The surface in question is a stretch of β-strands and the loops beside them, including the very start of the chain, with a mixture of charged, polar and hydrophobic side chains. It belongs to a Micrococcales protein annotated as containing a translation elongation factor EFTu/EF1A C-terminal domain, and the binder that covers it is a nanobody. Every structure and outcome here is a computed prediction, and none comes from an experiment.

Our target is: MAFGPRDARIRFLTAHEGGRETTPVSGVRSQIELGDFQTSCIVESADGRAELPLGQNVEVQITVLFEEWAGAAFMEAQNVRLYEGAKLVATGTFLDVQSRRADGPSATR

Our starting nanobody is: QVQLVESGGGLVQAEGSLRLSCLVSGDISNVVFMGWYRQAPGKQREFVARIWYNGKIVYADSVRGRFTISKDNSKKTLYLQMGSLQPEDTAVYYCRLRNYDDYWGQGTQVTVSS

Predicted complex (target, then binder):
């Protein structure tokens, strides 16, 4: 089962920053950090470009795959941290976070 | 598993219209999105339109307002209605289906003459 897509602005870290060695294509699979665990996601460019440039802010759409219990944590998340194995490869924020009180009702563990 | 077959391509004059179809065979449960991409000679393949499992639709800026993506789940078919076609729309158009795996059709040629 899939959850999302959610709009996000993220930046893939450069190889010098410890990120990917190569530019990912749109649709790359990654692991998104949700509290104490990670789950599989798909990252698609929002503007139709074929690649997601390293070192630049890009707008993407993120979908979590196959983890029903993780769906609630994903829909409540405000920040994006993407991993490939132990390597942090991207950081950013979701763009569809409502600005009501800026607190989200419960970001508790 | 999943196979995609595009049809509906052809030669059309500028400002004309064309409807592409993509017939899906195989299991369509767990589809995350389907979409259309195109590749002109000597260029990289580029995104055209995407429809997500929840109905959200995204278009490339170059086709917004001229193209319409839709699907018919009962017929297992994805459509691309193309209007106001220009010579720059000339390309091979590919259907894509994403679930855990990534599936592509073999493409259908669209040629827009001036």
């Amino acid at each position: 089962m899939a959850f999302g897509p959610r709009d996000a602005r993220i930046r893939f870290l450069t190889a010098h920053e410890g990120g990917r060695e190569t530019t990912p294509v749109s649709g790359v699979r990654s692991q998104i950090e949700l509290g104490d665990f990670q789950t599989s996601c798909i990252v698609e460019s929002a503007d139709g470009r074929a690649e997601l440039p390293l070192g630049q802010n890009v707008e993407v759409q993120i979908t979590v795959l196959f983890e029903e219990w993780a769906g609630a944590a994903f829909m409540e998340a405000q920040n994006v941290r993407l991993y490939e194995g132990a390597k942090l490869v991207a950081t950013g924020t979701f763009l569809d976070v409502q600005s009501r009180r800026a607190d989200g009702p419960s970001a508790t563990r | 598993q999943v196979q995609l077959v595009e049809s509906g391509g052809g030669l059309v004059q500028a400002e004309g219209s064309l409807r592409l179809s993509c017939l899906v065979s195989g299991d369509i449960s767990n589809v995350v999105f389907m979409g259309w991409y195109r590749q002109a000679p000597g260029k990289q393949r580029e995104f055209v339109a995407r429809i997500w499992y929840n109905g959200k639709i995204v278009y490339a800026d170059s086709v917004r307002g001229r193209f319409t993506i839709s699907k018919d789940n009962s017929k297992k078919t994805l459509y691309l209605q193309m209007g106001s076609l220009q010579p720059e729309d000339t390309a091979v158009y590919y259907c894509r289906l994403r679930n855990y795996d990534d599936y592509w059709g073999q493409g259908t040629q669209v040629t827009v003459s001036s």

We number residues straight along each chain, without an antibody numbering scheme. Each design makes one substitution in the parent sequence, meaning the best so far. At the outset, the model cannot place the nanobody on the target with confidence.

We begin in the nanobody's CDR2 with N54→Y, and the modelled interaction gets weaker. A small amide gives way to a large aromatic ring, but neither version has a dependable pose, so contacts cannot tell us why. We keep N54.

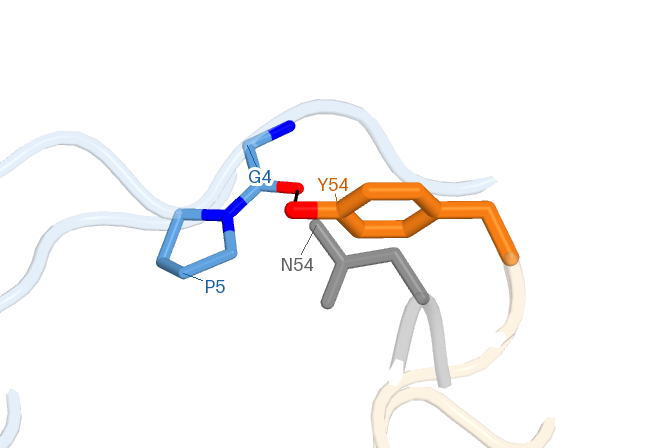
N54→Y near target G4 and P5, with the old side chain in gray, the new one in orange and target residues in blue. Here and below, any dashes link polar atoms that lie close in one sampled model; the text follows the consensus of the predictions, so the two can differ.

Over in CDR3, R98→S makes the nanobody less likely to bind, by the model. Serine gives up arginine's reach and positive charge. With the placement uncertain before and after, we cannot say which matters, and R98 stays.

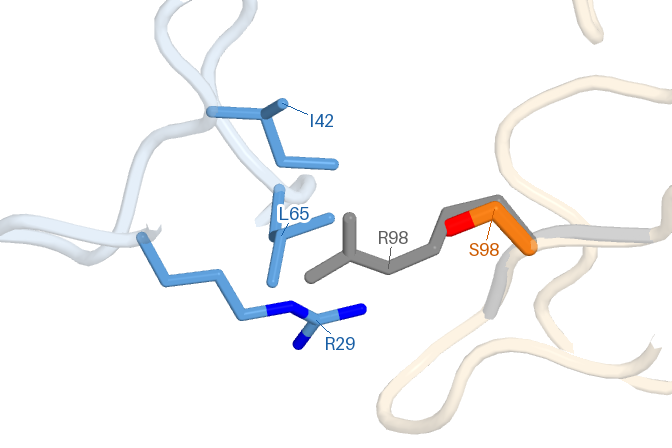
R98→S with target R29, I42 and L65, the old binder overlaid on the new pose.

Two residues along, Y100→G weakens the modelled interaction. Glycine removes the whole side chain and generally makes a loop more flexible. Either could be costly, though there is still no reliable interface to inspect. We continue with the starting sequence.

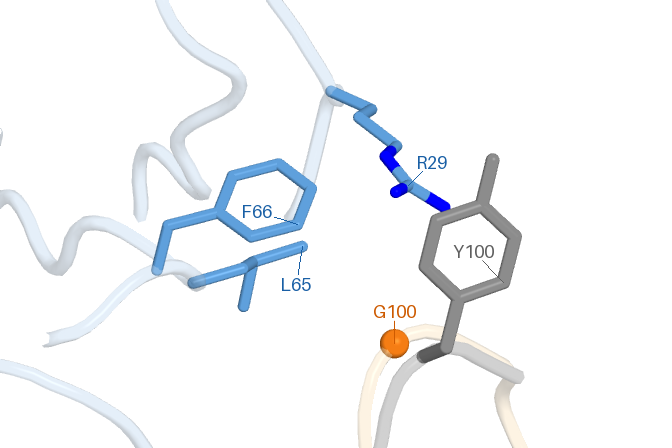
Y100→G with target R29, L65 and F66.

Back in CDR2 we try K56→R, and the modelled interaction gets stronger. The nanobody now settles into a credible pose, in which R56 forms a salt bridge with the target's D7. Lysine is positive too, so the gain probably comes from arginine's longer reach and its flat guanidinium group, which pairs well with a carboxylate. This design becomes the parent sequence.

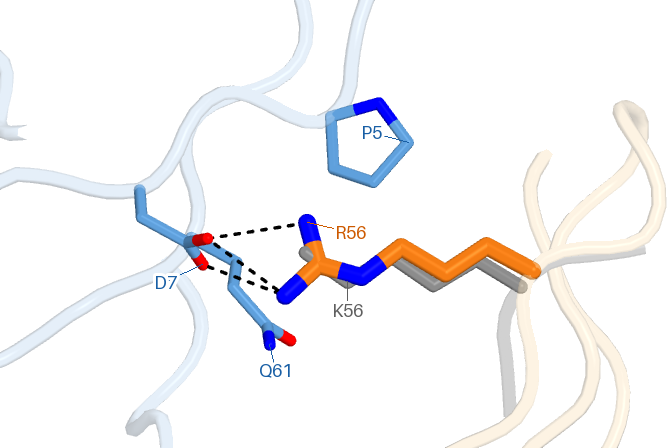
K56→R with target P5, D7 and Q61.

With W52→M, also in CDR2, the design is much less likely to bind, by the model. In the parent sequence, W52 rests against the target's P5 and Q61, and with methionine the pose becomes uncertain. Aromatic rings stack well on proline, and a flexible hydrophobic chain seems a poor replacement. We leave methionine behind.

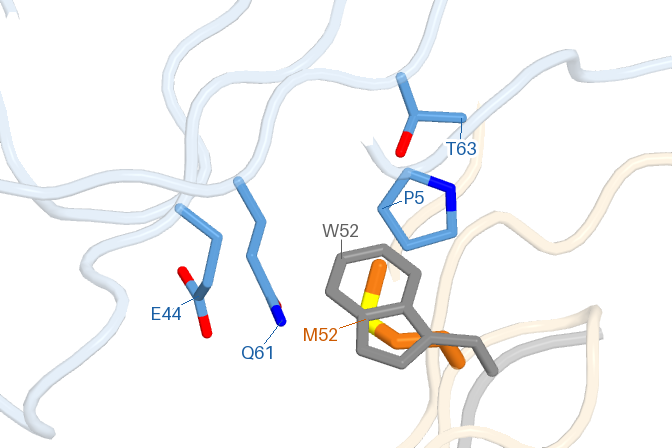
W52→M with target P5, E44, Q61 and T63.

At the same position, W52→Y makes the modelled interaction much stronger. Tyrosine keeps the contact with target P5 and Q61 and adds a hydrogen bond to Q61. The likely advantage is that one side chain supplies both a flat face and a well-placed polar group. Y52 joins R56 in the parent sequence.

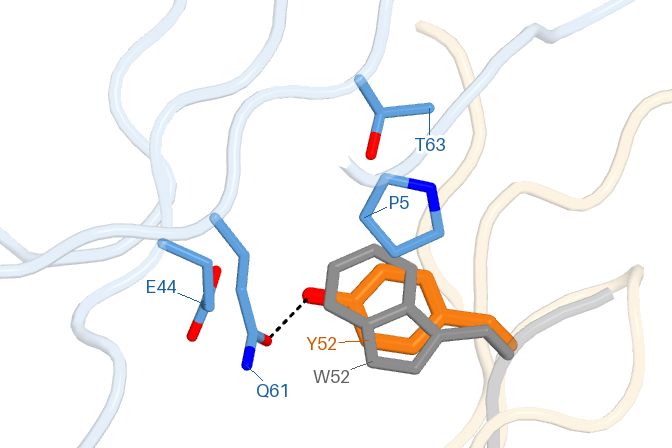
W52→Y with target P5, E44, Q61 and T63.

Next comes Y52→I, and the modelled interaction gets much weaker. Where tyrosine lay against target P5 and Q61, we now have no trustworthy placement. Isoleucine is hydrophobic, but it is branched and has no polar group to offer Q61. As with methionine, hydrophobicity alone appears insufficient.

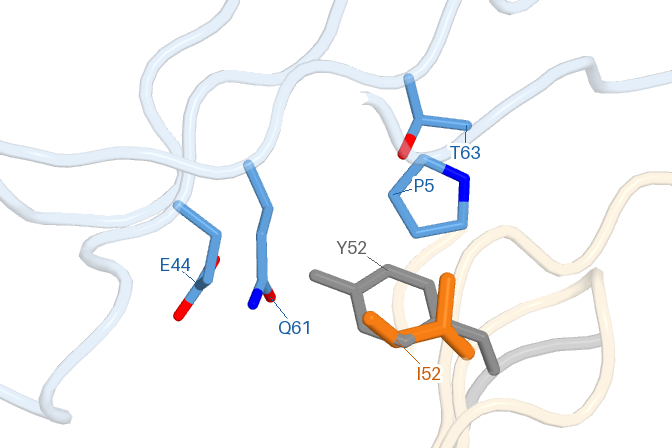
Y52→I with target P5, E44, Q61 and T63, the variant overlaid on the earlier pose.

Y52→N leaves the nanobody far less likely to bind, by the model. Asparagine could in principle hydrogen-bond to the target's Q61, but it is short and has no ring to lay against P5, and the model loses confidence in the pose. Polarity alone does not seem to be enough either, so tyrosine remains.

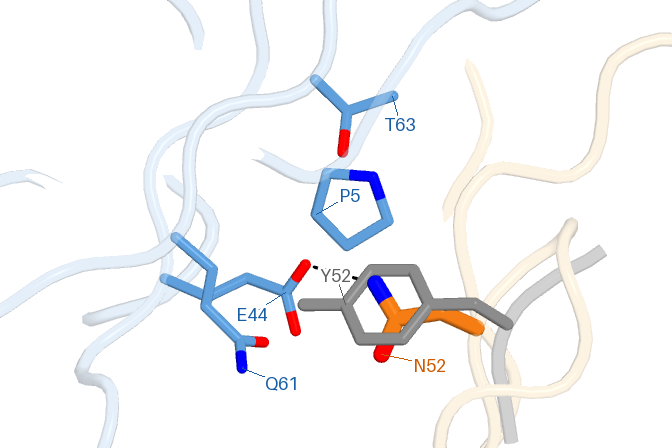
Y52→N with target P5, E44, Q61 and T63.

Returning to CDR3, we make R98→G, and the modelled interaction weakens sharply. In the parent sequence, R98 hydrogen-bonds to the backbone of target G27 and lies against I42, although it also sits near the positive R29. Glycine would relieve that repulsion, yet the pose is no longer well defined. Taken with the serine result, this suggests that the long side chain's contacts outweigh the awkward charge, and we retain it.

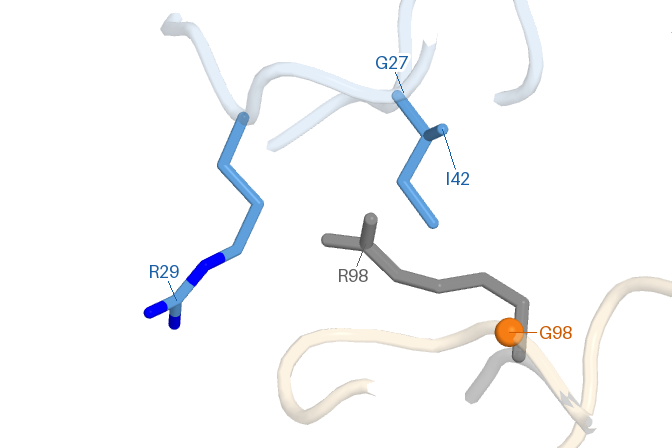
R98→G with target G27, R29 and I42, the variant overlaid on the earlier pose.

The substitution Y52→A gives a far weaker modelled interaction. A methyl group can hardly replace a ring spanning target P5 and Q61, nor can it make a hydrogen bond, and no clear binding arrangement survives. The parent sequence is unchanged.

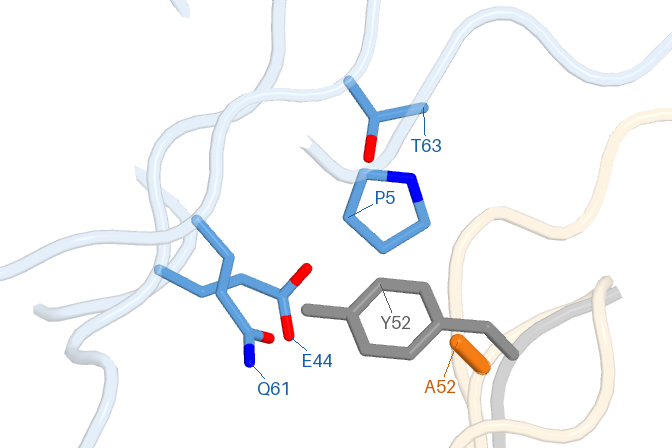
Y52→A with target P5, E44, Q61 and T63.

With Y100→R in CDR3, the model finds binding less likely. Y100 hydrogen-bonds to the target's R29 and nestles against R29, L65 and F66. Arginine still touches R29, but it loses that hydrogen bond and the two hydrophobic neighbours, and it brings positive charges together. Since glycine also does worse here, the tyrosine ring and its contacts are probably what count, and Y100 stays.

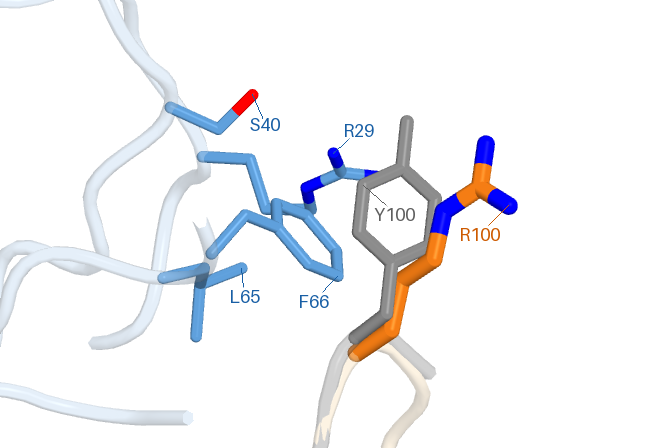
Y100→R with target R29, S40, L65 and F66.

In CDR2, N54→L makes the modelled interaction weaker. N54 hydrogen-bonds to the backbone of target G4, whereas leucine finds no lasting partner. The neighbouring nanobody residue Y53 also loses its hydrogen bond and close contact with G4. In exchange, R56 comes to rest on target P5 and the backbone of Y100 bonds to target R29, but these gains apparently fall short. With tyrosine also unfavourable, a small polar residue seems best suited to this stretch of backbone, so we keep asparagine.

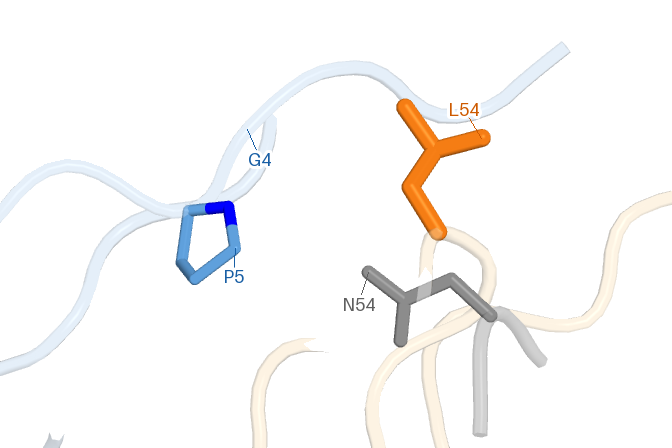
N54→L with target G4 and P5.

Moving to CDR1, F33→R makes the design much less likely to bind, by the model. F33 sits against the target's E44, so we might expect arginine to form a salt bridge. Instead, the model can no longer settle on a pose. Perhaps the space does not accommodate a long, charged side chain, and we do not carry it forward.

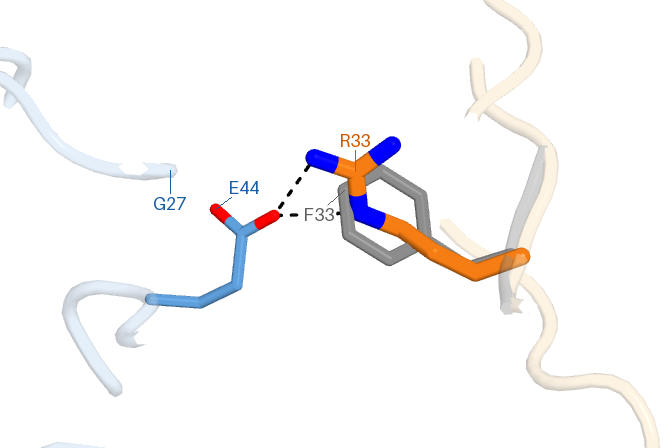
F33→R with target G27 and E44.

For Y52→R in CDR2, the modelled interaction is far weaker. Arginine is large and can donate hydrogen bonds, yet in place of tyrosine's fit against target P5 and Q61 we get an unreliable pose. Of the residues tried here, only the aromatic ones support a confident placement, which points to the ring as the key feature.

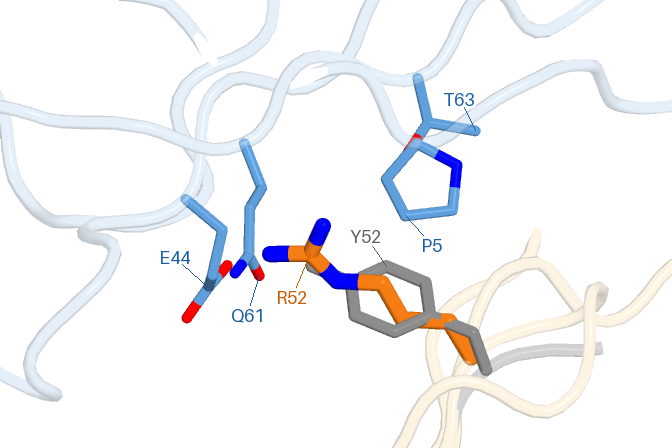
Y52→R with target P5, E44, Q61 and T63, the variant overlaid on the earlier pose.

With F33→L in CDR1, the modelled interaction gets much stronger. Leucine lies against target E44 just as phenylalanine does, and over in CDR3 the backbone of Y100 gains a hydrogen bond to target R29. That bond also appears with N54→L, so the contacts do not fully explain a gain this large. A smaller nonpolar side chain may let the surfaces settle together, which would also fit the poor result with arginine. L33 enters the parent sequence.

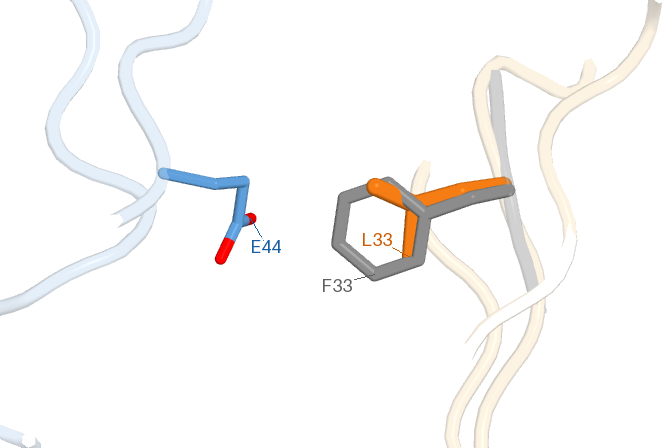
F33→L with target E44.

Next door, V32→W leaves the nanobody far less likely to bind, by the model. V32 touches the target's T63, and with tryptophan there is no dependable pose. The bulky double ring probably crowds a space that valine fits, so we keep V32.

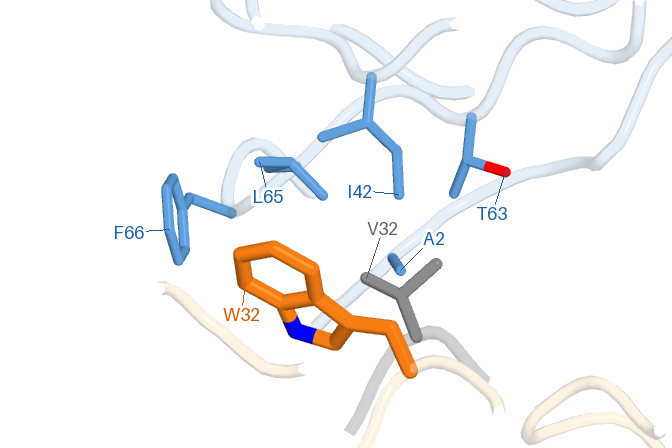
V32→W with target A2, I42, T63, L65 and F66.

The best design overall therefore carries K56→R, W52→Y and F33→L. It has a confidently predicted interface and, by the model, is far more likely to bind than the starting nanobody.

Its sequence is: QVQLVESGGGLVQAEGSLRLSCLVSGDISNVVLMGWYRQAPGKQREFVARIYYNGRIVYADSVRGRFTISKDNSKKTLYLQMGSLQPEDTAVYYCRLRNYDDYWGQGTQVTVSS

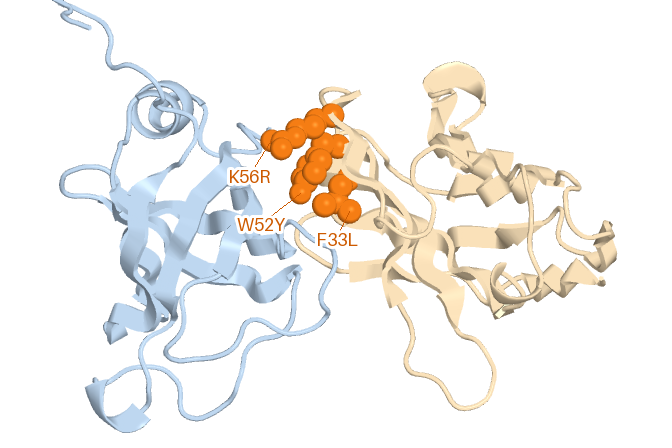
The whole final complex, with the target in pale blue, the nanobody in pale orange and the side chains that differ from the start as orange spheres.

So what does this target want from a binder? In CDR2, the predictions favor an aromatic ring at position 52 against target P5 and Q61, preferably tyrosine with its hydrogen bond. They favor asparagine at 54 for the backbone of target G4, and arginine at 56 for target D7. In CDR1, they favor compact nonpolar residues: valine at 32 against target T63 and leucine at 33 against target E44. In CDR3, they favor arginine at 98, reaching target G27 and I42, and tyrosine at 100, covering target R29, L65 and F66.

Other nanobody residues support the predicted interface, although no design tests them. R50 and R96 form salt bridges with target E44, and R50 also hydrogen-bonds to Q61 and the backbone of S45. N30 bonds to the backbone of target M1, Y53 runs along target A2, F3 and G4, and the framework's F47 meets target G48.

The predictions argue against losing the ring at nanobody position 52 or 100, shortening 98, adding bulk at 32, or placing a large hydrophobic residue at 54. They also argue against arginine at 33, despite the acidic residue opposite: on this modelled surface, a side chain's shape appears to matter as much as its charge.